User: The target is an endonuclease, possibly just one domain of it: MTAPRILGVAVASGRVGYVLLAGSTLKDWHVSYTASKSPAKAAELAQKWINQLEPDILVSEKVENAAKKSKRTKEIISAIARTAEHNYLLDVSVVRAHDYANKYEEASALAKQYPEIQAWLPKKRRFFDNEPRNTVLFEALSFADSVRRGGTVGLASMMG

The starting minibinder is: MSEIERMERKRELKQDIKDLKIELADLEEQIENGYWGEFYDFKMELKKEVAKDLAEAKRQLEEVEQ

Computed backbone of the complex, before any changes:
């Protein structure tokens, strides 16, 4: 049995990030500006990613628990998740649990676990800086890693 | 188009251009650092699409600034 291919997708203001895990191996990652322009663009690009990356599972943020995200961001998340459903992927939604400080600590730990993405690790932001562009990549990686580590628990949640 | 709408569009397009340049540079770094094999053609296609979007944003900015 080959390791599952997990496409993690995260949406932030003005950008969408994805990562592809094949088992414990990080195969690809990207930050797309265009995918954040509208739900229609998000669906179009997500379809292209699915066609090329051939994932078994798409994992994204559970929109009901994304209270800090704008309506537009939630609509983009939903469009991507619906695209996965239309392609008969296992569509998994996870709860985002941490604030910015936890995001940086989590990103650092993920970069140690997946050293391929180390050069994309954002620097610790200063007091008045906006959230770094690449934070969305590490959000996507966190989602994919949680499904990889959770295994049956994540699938049972999807099936339940 | 009002002057306020024109100024807001200029700001948005300038930000789009900055973002697309970063996206293009990230793809170029991936391609150059041997991120090849089964994903090479895909990354090259993404690069083409991003370059196309960047050119369009620049064209739109020129139209707004005329």
């Amino acid at each position: 049995m080959t390791a599952p291919r997990i496409l993690g997708v995260a949406v932030a203001s003005g950008r969408v990030g994805y990562v592809l895990l094949a088992g414990s191996t990080l195969k690809d990652w990207h930050v797309s500006y265009t995918a954040s322009k509208s739900p229609a663009k998000a669906a179009e690009l997500a379809q292209k990613w699915i066609n090329q990356l051939e994932p078994d599972i798409l994992v994204s943020e559970k929109v009901e628990n994304a209270a800090k995200k704008s309506k537009r961001t939630k609509e983009i998340i939903s469009a991507i998740a619906r695209t996965a459903e239309h392609n008969y992927l296992l569509d998994v939604s996870v709860v985002r649990a941490h604030d910015y400080a936890n995001k940086y600590e989590e990103a650092s730990a993920l970069a140690k676990q997946y050293p391929e993405i180390q050069a994309w690790l954002p620097k610790k932001r200063r007091f008045f800086d906006n959230e770094p562009r690449n934070t969305v990549l590490f959000e996507a990686l966190s989602f994919a890693d949680s499904v990889r580590r959770g295994g049956t628990v994540g699938l049972a949640s999807m099936m339940g | 188009m009002s002057e306020i709408e024109r100024m807001e569009r200029k700001r948005e397009l300038k930000q789009d251009i900055k973002d697309l340049k970063i996206e293009l540079a990230d793809l170029e770094e991936q391609i150059e650092n041997g991120y090849w094999g089964e994903f090479y053609d895909f990354k090259m296609e993404l690069k083409k699409e991003v370059a196309k979007d960047l050119a369009e944003a620049k064209r739109q900015l020129e139209e707004v600034e005329q």

Reply: All structures and binding changes discussed here are a computational model's predictions rather than experimental observations.

User: What happens in the first trial, E23->R + Y35->F?

Reply: The modelled interaction gets much weaker, and the variant has no reliable placement. In the starting binder, E23 in helix 1 hydrogen-bonds to target H30 and the Y33 backbone, while loop residue Y35 rests on target W29. Arginine cannot replace a hydrogen-bond acceptor, a plausible cause, though either mutation could be responsible.

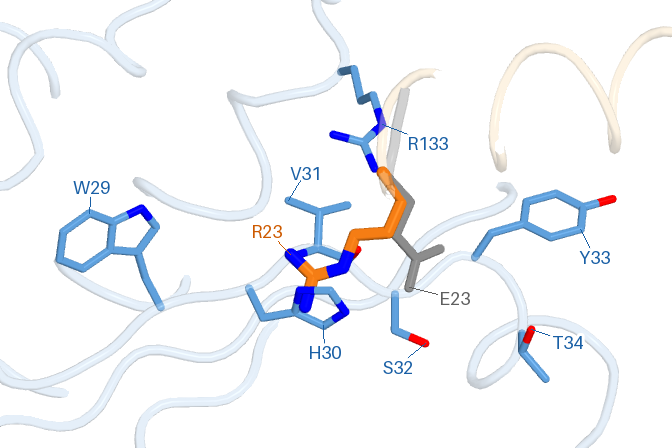
E23->R, overlaid on the earlier pose near target H30, S32 and Y33, with the old side chain gray, the new one orange and target residues blue. Each close-up shows one of several predicted models, with close polar atoms joined by dashes; the discussion ignores those that don't recur across predictions.

User: And Q30->L, in helix 1?

Reply: It is predicted to be neutral. Leucine gives up a hydrogen bond to the target's W29 backbone but lies against both W29 and W120, perhaps an even trade. The starting design remains the incumbent.

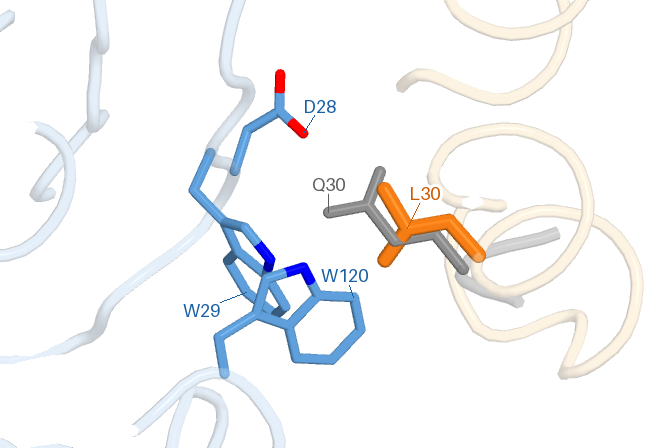
Q30->L beside target W29 and W120.

User: What about F42->D + E49->L, in helix 2?

Reply: The pair underperforms in silico. Binder F42 covers target W49, Q52 and L53, whereas aspartate reaches only Q52. L49 still touches target K48 but cannot form the salt bridge. Either the lost hydrophobic cover or the lost charge pair could matter.

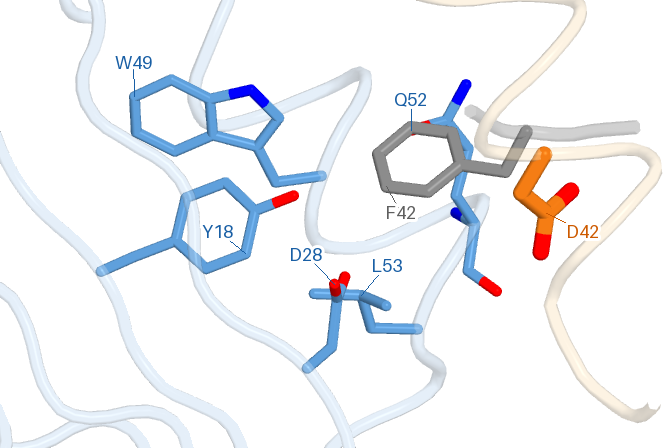
F42->D with target W49, Q52 and L53.

User: How does D19->L + E23->F do?

Reply: It comes out far behind in the prediction, with no trustworthy pose. Binder D19, in helix 1, normally leans on target Y33. Phenylalanine cannot make E23's hydrogen bonds, which again casts suspicion on that position without clearing L19.

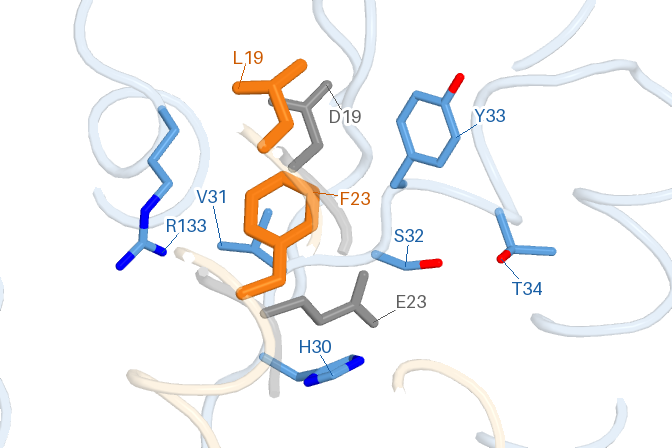
E23->F and D19->L near target H30, S32 and Y33.

User: Next is L20->M + E29->L, in helix 1.

Reply: The modelled interaction is essentially unchanged. Binder M20 leaves target Y33 and only grazes T34, while L29 touches target W120 as glutamate does. Both positions seem to allow some variation.

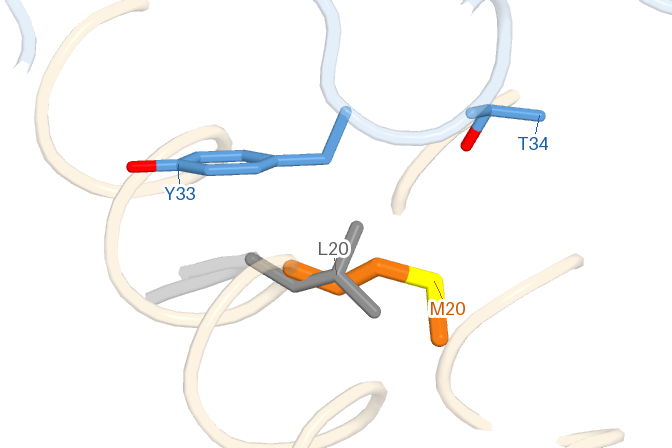
L20->M beside target Y33 and T34.

User: What does L27->K + E49->F do?

Reply: It is predicted to be strongly deleterious. K27, in binder helix 1, keeps its contact with target H30 and adds a salt bridge to D28 and a hydrogen bond to the W29 backbone. Binder K43 loses its own bond to that backbone, so the lysines may compete. F49 also swaps the salt bridge to target K48 for packing on L45 and K48, leaving the blame unresolved.

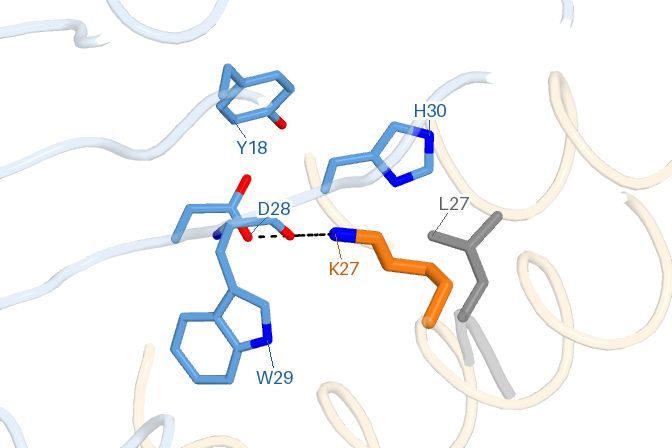
L27->K with target D28, W29 and H30.

User: And D16->I, in helix 1?

Reply: The prediction hardly moves. Binder D16 hydrogen-bonds to target Y33 and pairs with K37, while isoleucine makes no lasting contact. Those polar interactions appear dispensable.

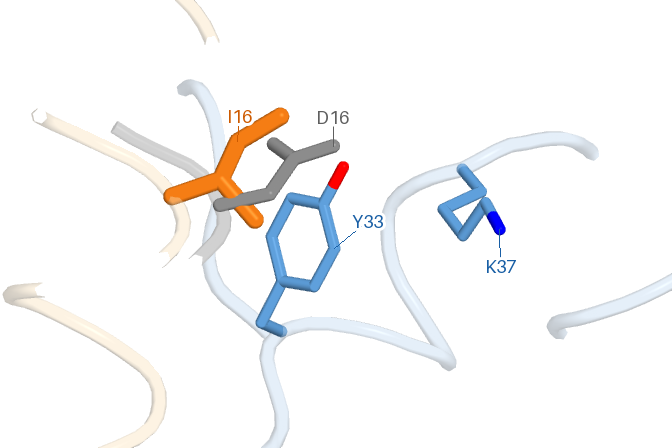
D16->I near target Y33 and K37.

User: What about L46->Q, in helix 2?

Reply: It outperforms the incumbent in silico and takes its place. Glutamine keeps leucine's packing against target H30 and adds a hydrogen bond to Y18. An amide of similar size probably suits this spot because it can both fill the space and engage the tyrosine hydroxyl.

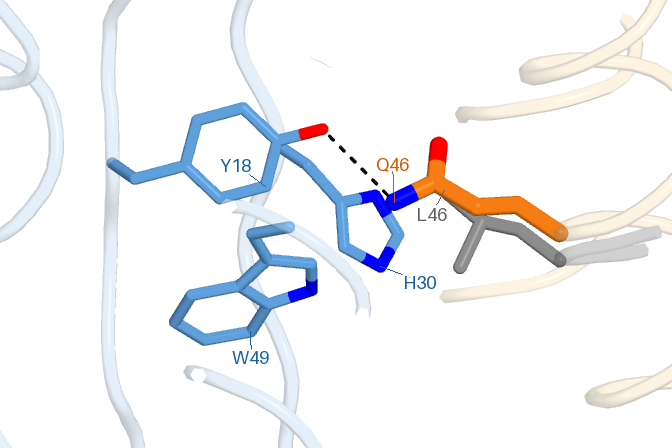
L46->Q with target Y18 and H30.

User: With Q46 in place, how does E29->M + F39->K fare?

Reply: It comes out level in the prediction and is not kept. Binder M29 still touches target W120. In the loop, F39's packing on target L20, K27 and L53 gives way to lysine's salt bridge with E54 and hydrogen bond to the Q52 backbone. These polar contacts may compensate for the missing ring.

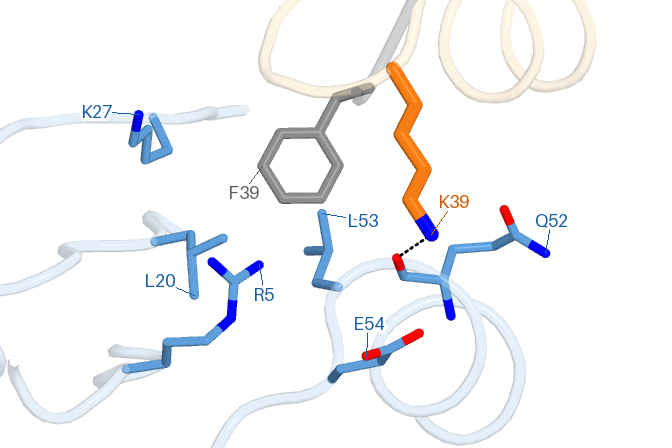
F39->K among target L20, Q52, L53 and E54.

User: And E38->L + K43->L?

Reply: The modelled interaction weakens sharply, and no dependable pose emerges. Binder loop residue E38 normally pairs with target R5, while K43 in helix 2 pairs with target D28 and hydrogen-bonds to the W29 backbone. Leucines can do none of this, though the two losses cannot be separated here.

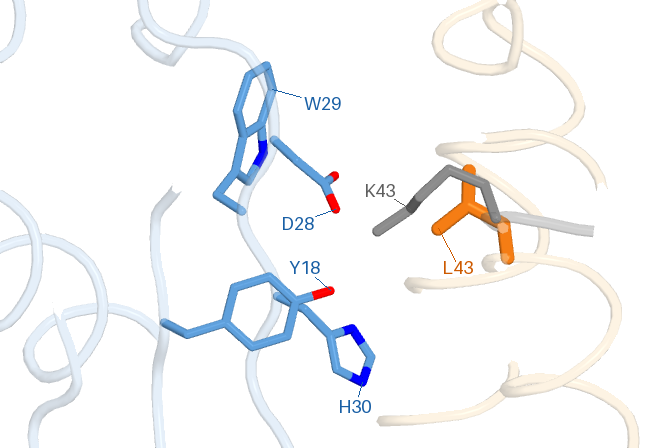
K43->L near target D28 and W29.

User: What happens with E23->Y + D26->R, in helix 1?

Reply: This variant underperforms in silico, and the binder shifts. Y23 still hydrogen-bonds to target H30 but bonds to the backbone at V31 instead of Y33. R26 pairs with target D28, whereas aspartate pairs with R133. Binder D16, D19 and I22 lose contacts, and new ones with target F127 and F128 apparently fail to compensate.

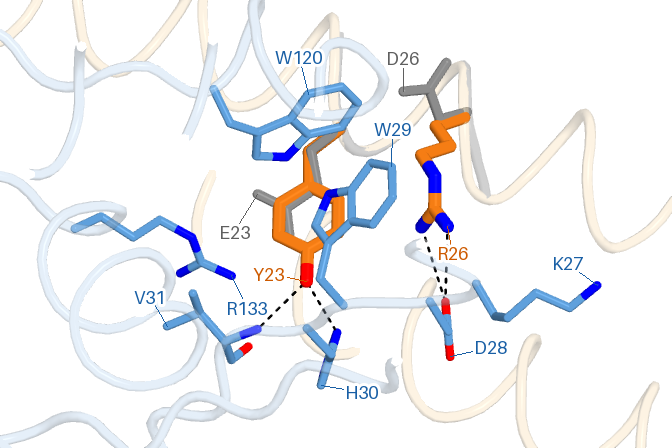
E23->Y and D26->R with target D28, H30, V31 and R133, the old binder overlaid on the new pose.

User: How about Q30->M?

Reply: It is predicted to be neutral, so the incumbent stays. Like leucine, methionine lies against target W29 and W120 without the backbone hydrogen bond, suggesting that packing is enough here.

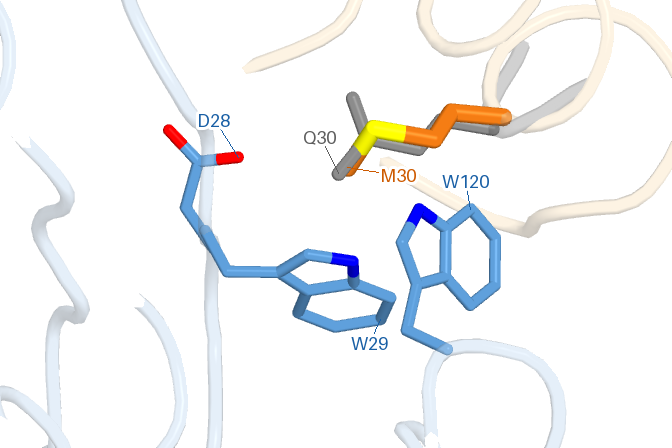
Q30->M beside target W29 and W120.

User: And E23->V + E38->D?

Reply: The pair falls far behind in the prediction. Binder V23 touches target Y33 but loses both hydrogen bonds, and the shorter D38 no longer holds target R5. Every variant replacing E23 has fared worse, although each carries a second mutation.

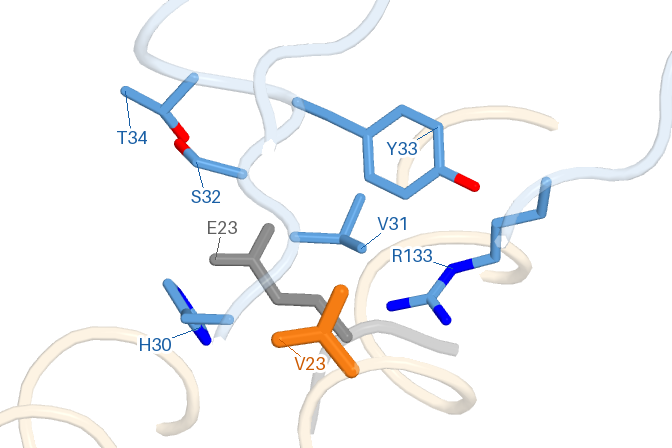
E23->V near target H30 and Y33.

User: What does D26->E do?

Reply: The modelled interaction stays about the same, and the mutation is not adopted. Glutamate preserves the salt bridge to target R133 and adds some packing there, so either acid seems to serve.

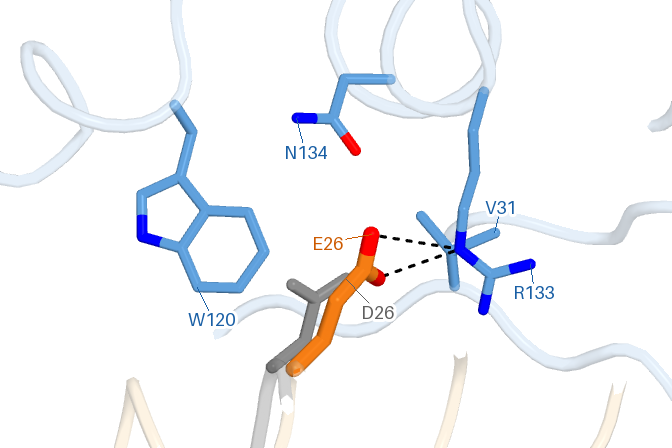
D26->E with target W120 and R133.

User: And K43->I by itself?

Reply: It is predicted to be highly deleterious. Isoleucine only brushes target D28, losing the salt bridge and the bond to the W29 backbone, and binder W36 also loses contact with both residues. This single mutation points to lysine's long, charged side chain as an anchor at the edge of the target's strand.

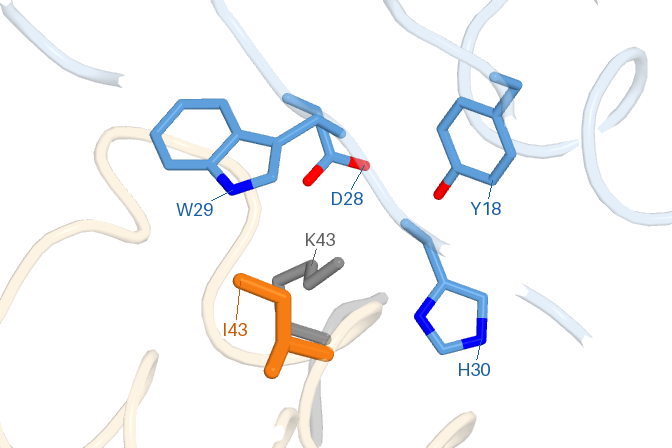
K43->I near target D28 and W29.

User: What about D19->N + Q30->M?

Reply: Together they come out ahead in the prediction and become the incumbent. Binder N19 rests on target Y33 as aspartate does, and M30 lies against target W29 and W120. Since Q30->M alone is neutral, the gain seems to need N19, alone or in combination. The contacts do not explain it: binder D16 and L20 gain contact with target Y33, but they also do so in the neutral D26->E trial.

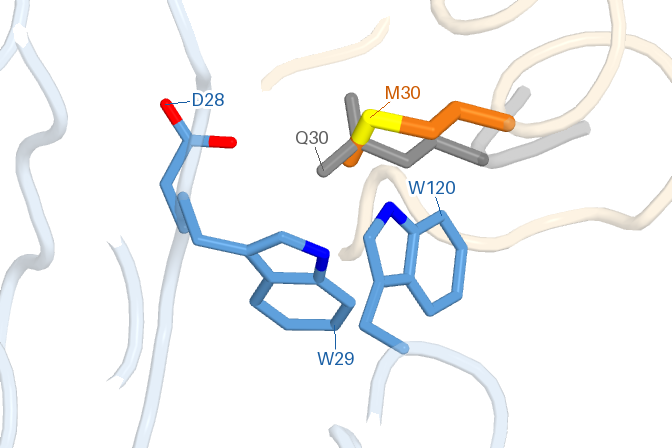
Q30->M with target D28, W29 and W120.

User: From there, how does D16->L + F39->Y do?

Reply: It underperforms badly in silico, with no reliable placement. Leucine removes binder D16's polar contacts, though isoleucine is tolerated there earlier. Tyrosine adds a hydroxyl where F39 meets target L20, D28 and L53. That group may fit poorly, even though flexible lysine is accommodated, but neither mutation is isolated.

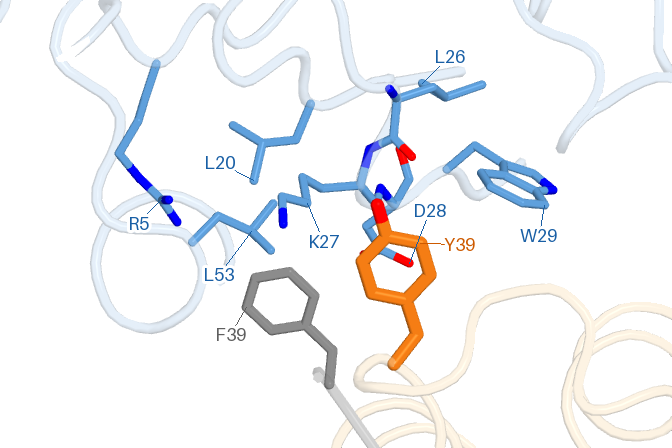
F39->Y, overlaid on the earlier pose near target L20, D28 and L53.

User: And I4->E + E29->F, in helix 1?

Reply: The modelled interaction gets stronger, making this the new incumbent. Neither isoleucine nor glutamate at binder position 4 holds the target. E29 has no steady contact in the preceding design, whereas F29 lies against target W120, which binder D26 now touches too. Aromatic packing is a plausible explanation, since variants with leucine or methionine there are neutral, but E4 may contribute.

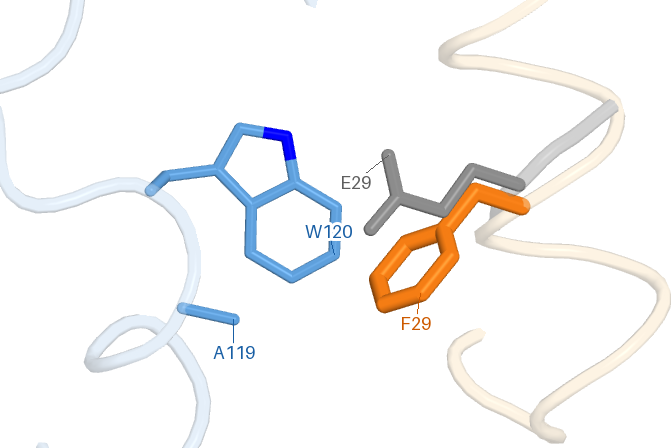
E29->F beside target A119 and W120.

User: What about F39->I + E49->K?

Reply: It comes out behind in the prediction. Binder I39 keeps contact with target D28 but loses L20 and L53. K49 replaces a salt bridge with a like charge that scarcely reaches target K48. Either change could account for the decline.

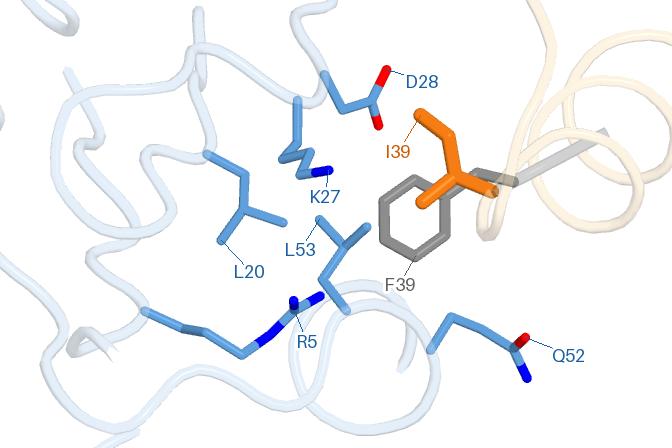
F39->I with target L20, D28 and L53.

User: Which design is best overall?

Reply: The one carrying I4->E + D19->N + E29->F + Q30->M + L46->Q, which far outperforms the start in silico and has a confidently predicted interface.

Its sequence is: MSEEERMERKRELKQDIKNLKIELADLEFMIENGYWGEFYDFKMEQKKEVAKDLAEAKRQLEEVEQ

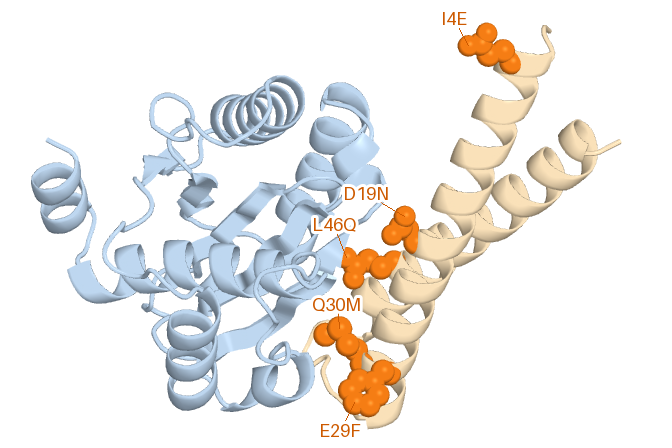
The final complex, with the target pale blue, the binder pale orange and side chains that differ from the start as orange spheres.

User: What does this target want from a binder?

Reply: The predictions favor well-matched polar groups along the target's strands. The clearest cases are binder K43, engaging target D28 and the W29 backbone, and Q46, bonding to target Y18. Binder E23, bonding to target H30 and the Y33 backbone, also looks important, though that evidence comes from paired mutations.

Around this core, they favor hydrophobic cover: binder F29 and M30 at the target's W120 and W29, F42 on target W49 and L53, and F39 on target L20 and L53, with lysine a possible alternative at 39. They also support N19 against target Y33, and acids at binder positions 26 and 49 facing target R133 and K48. Binder positions 16, 20 and 30 show some tolerance.

Above all, the predictions argue against a hydrophobic replacement for K43. More tentatively, they disfavor replacing E23, adding a competing lysine at 27, putting aspartate at 42, using tyrosine or isoleucine at 39, or removing the negative charge at 26, 38 or 49.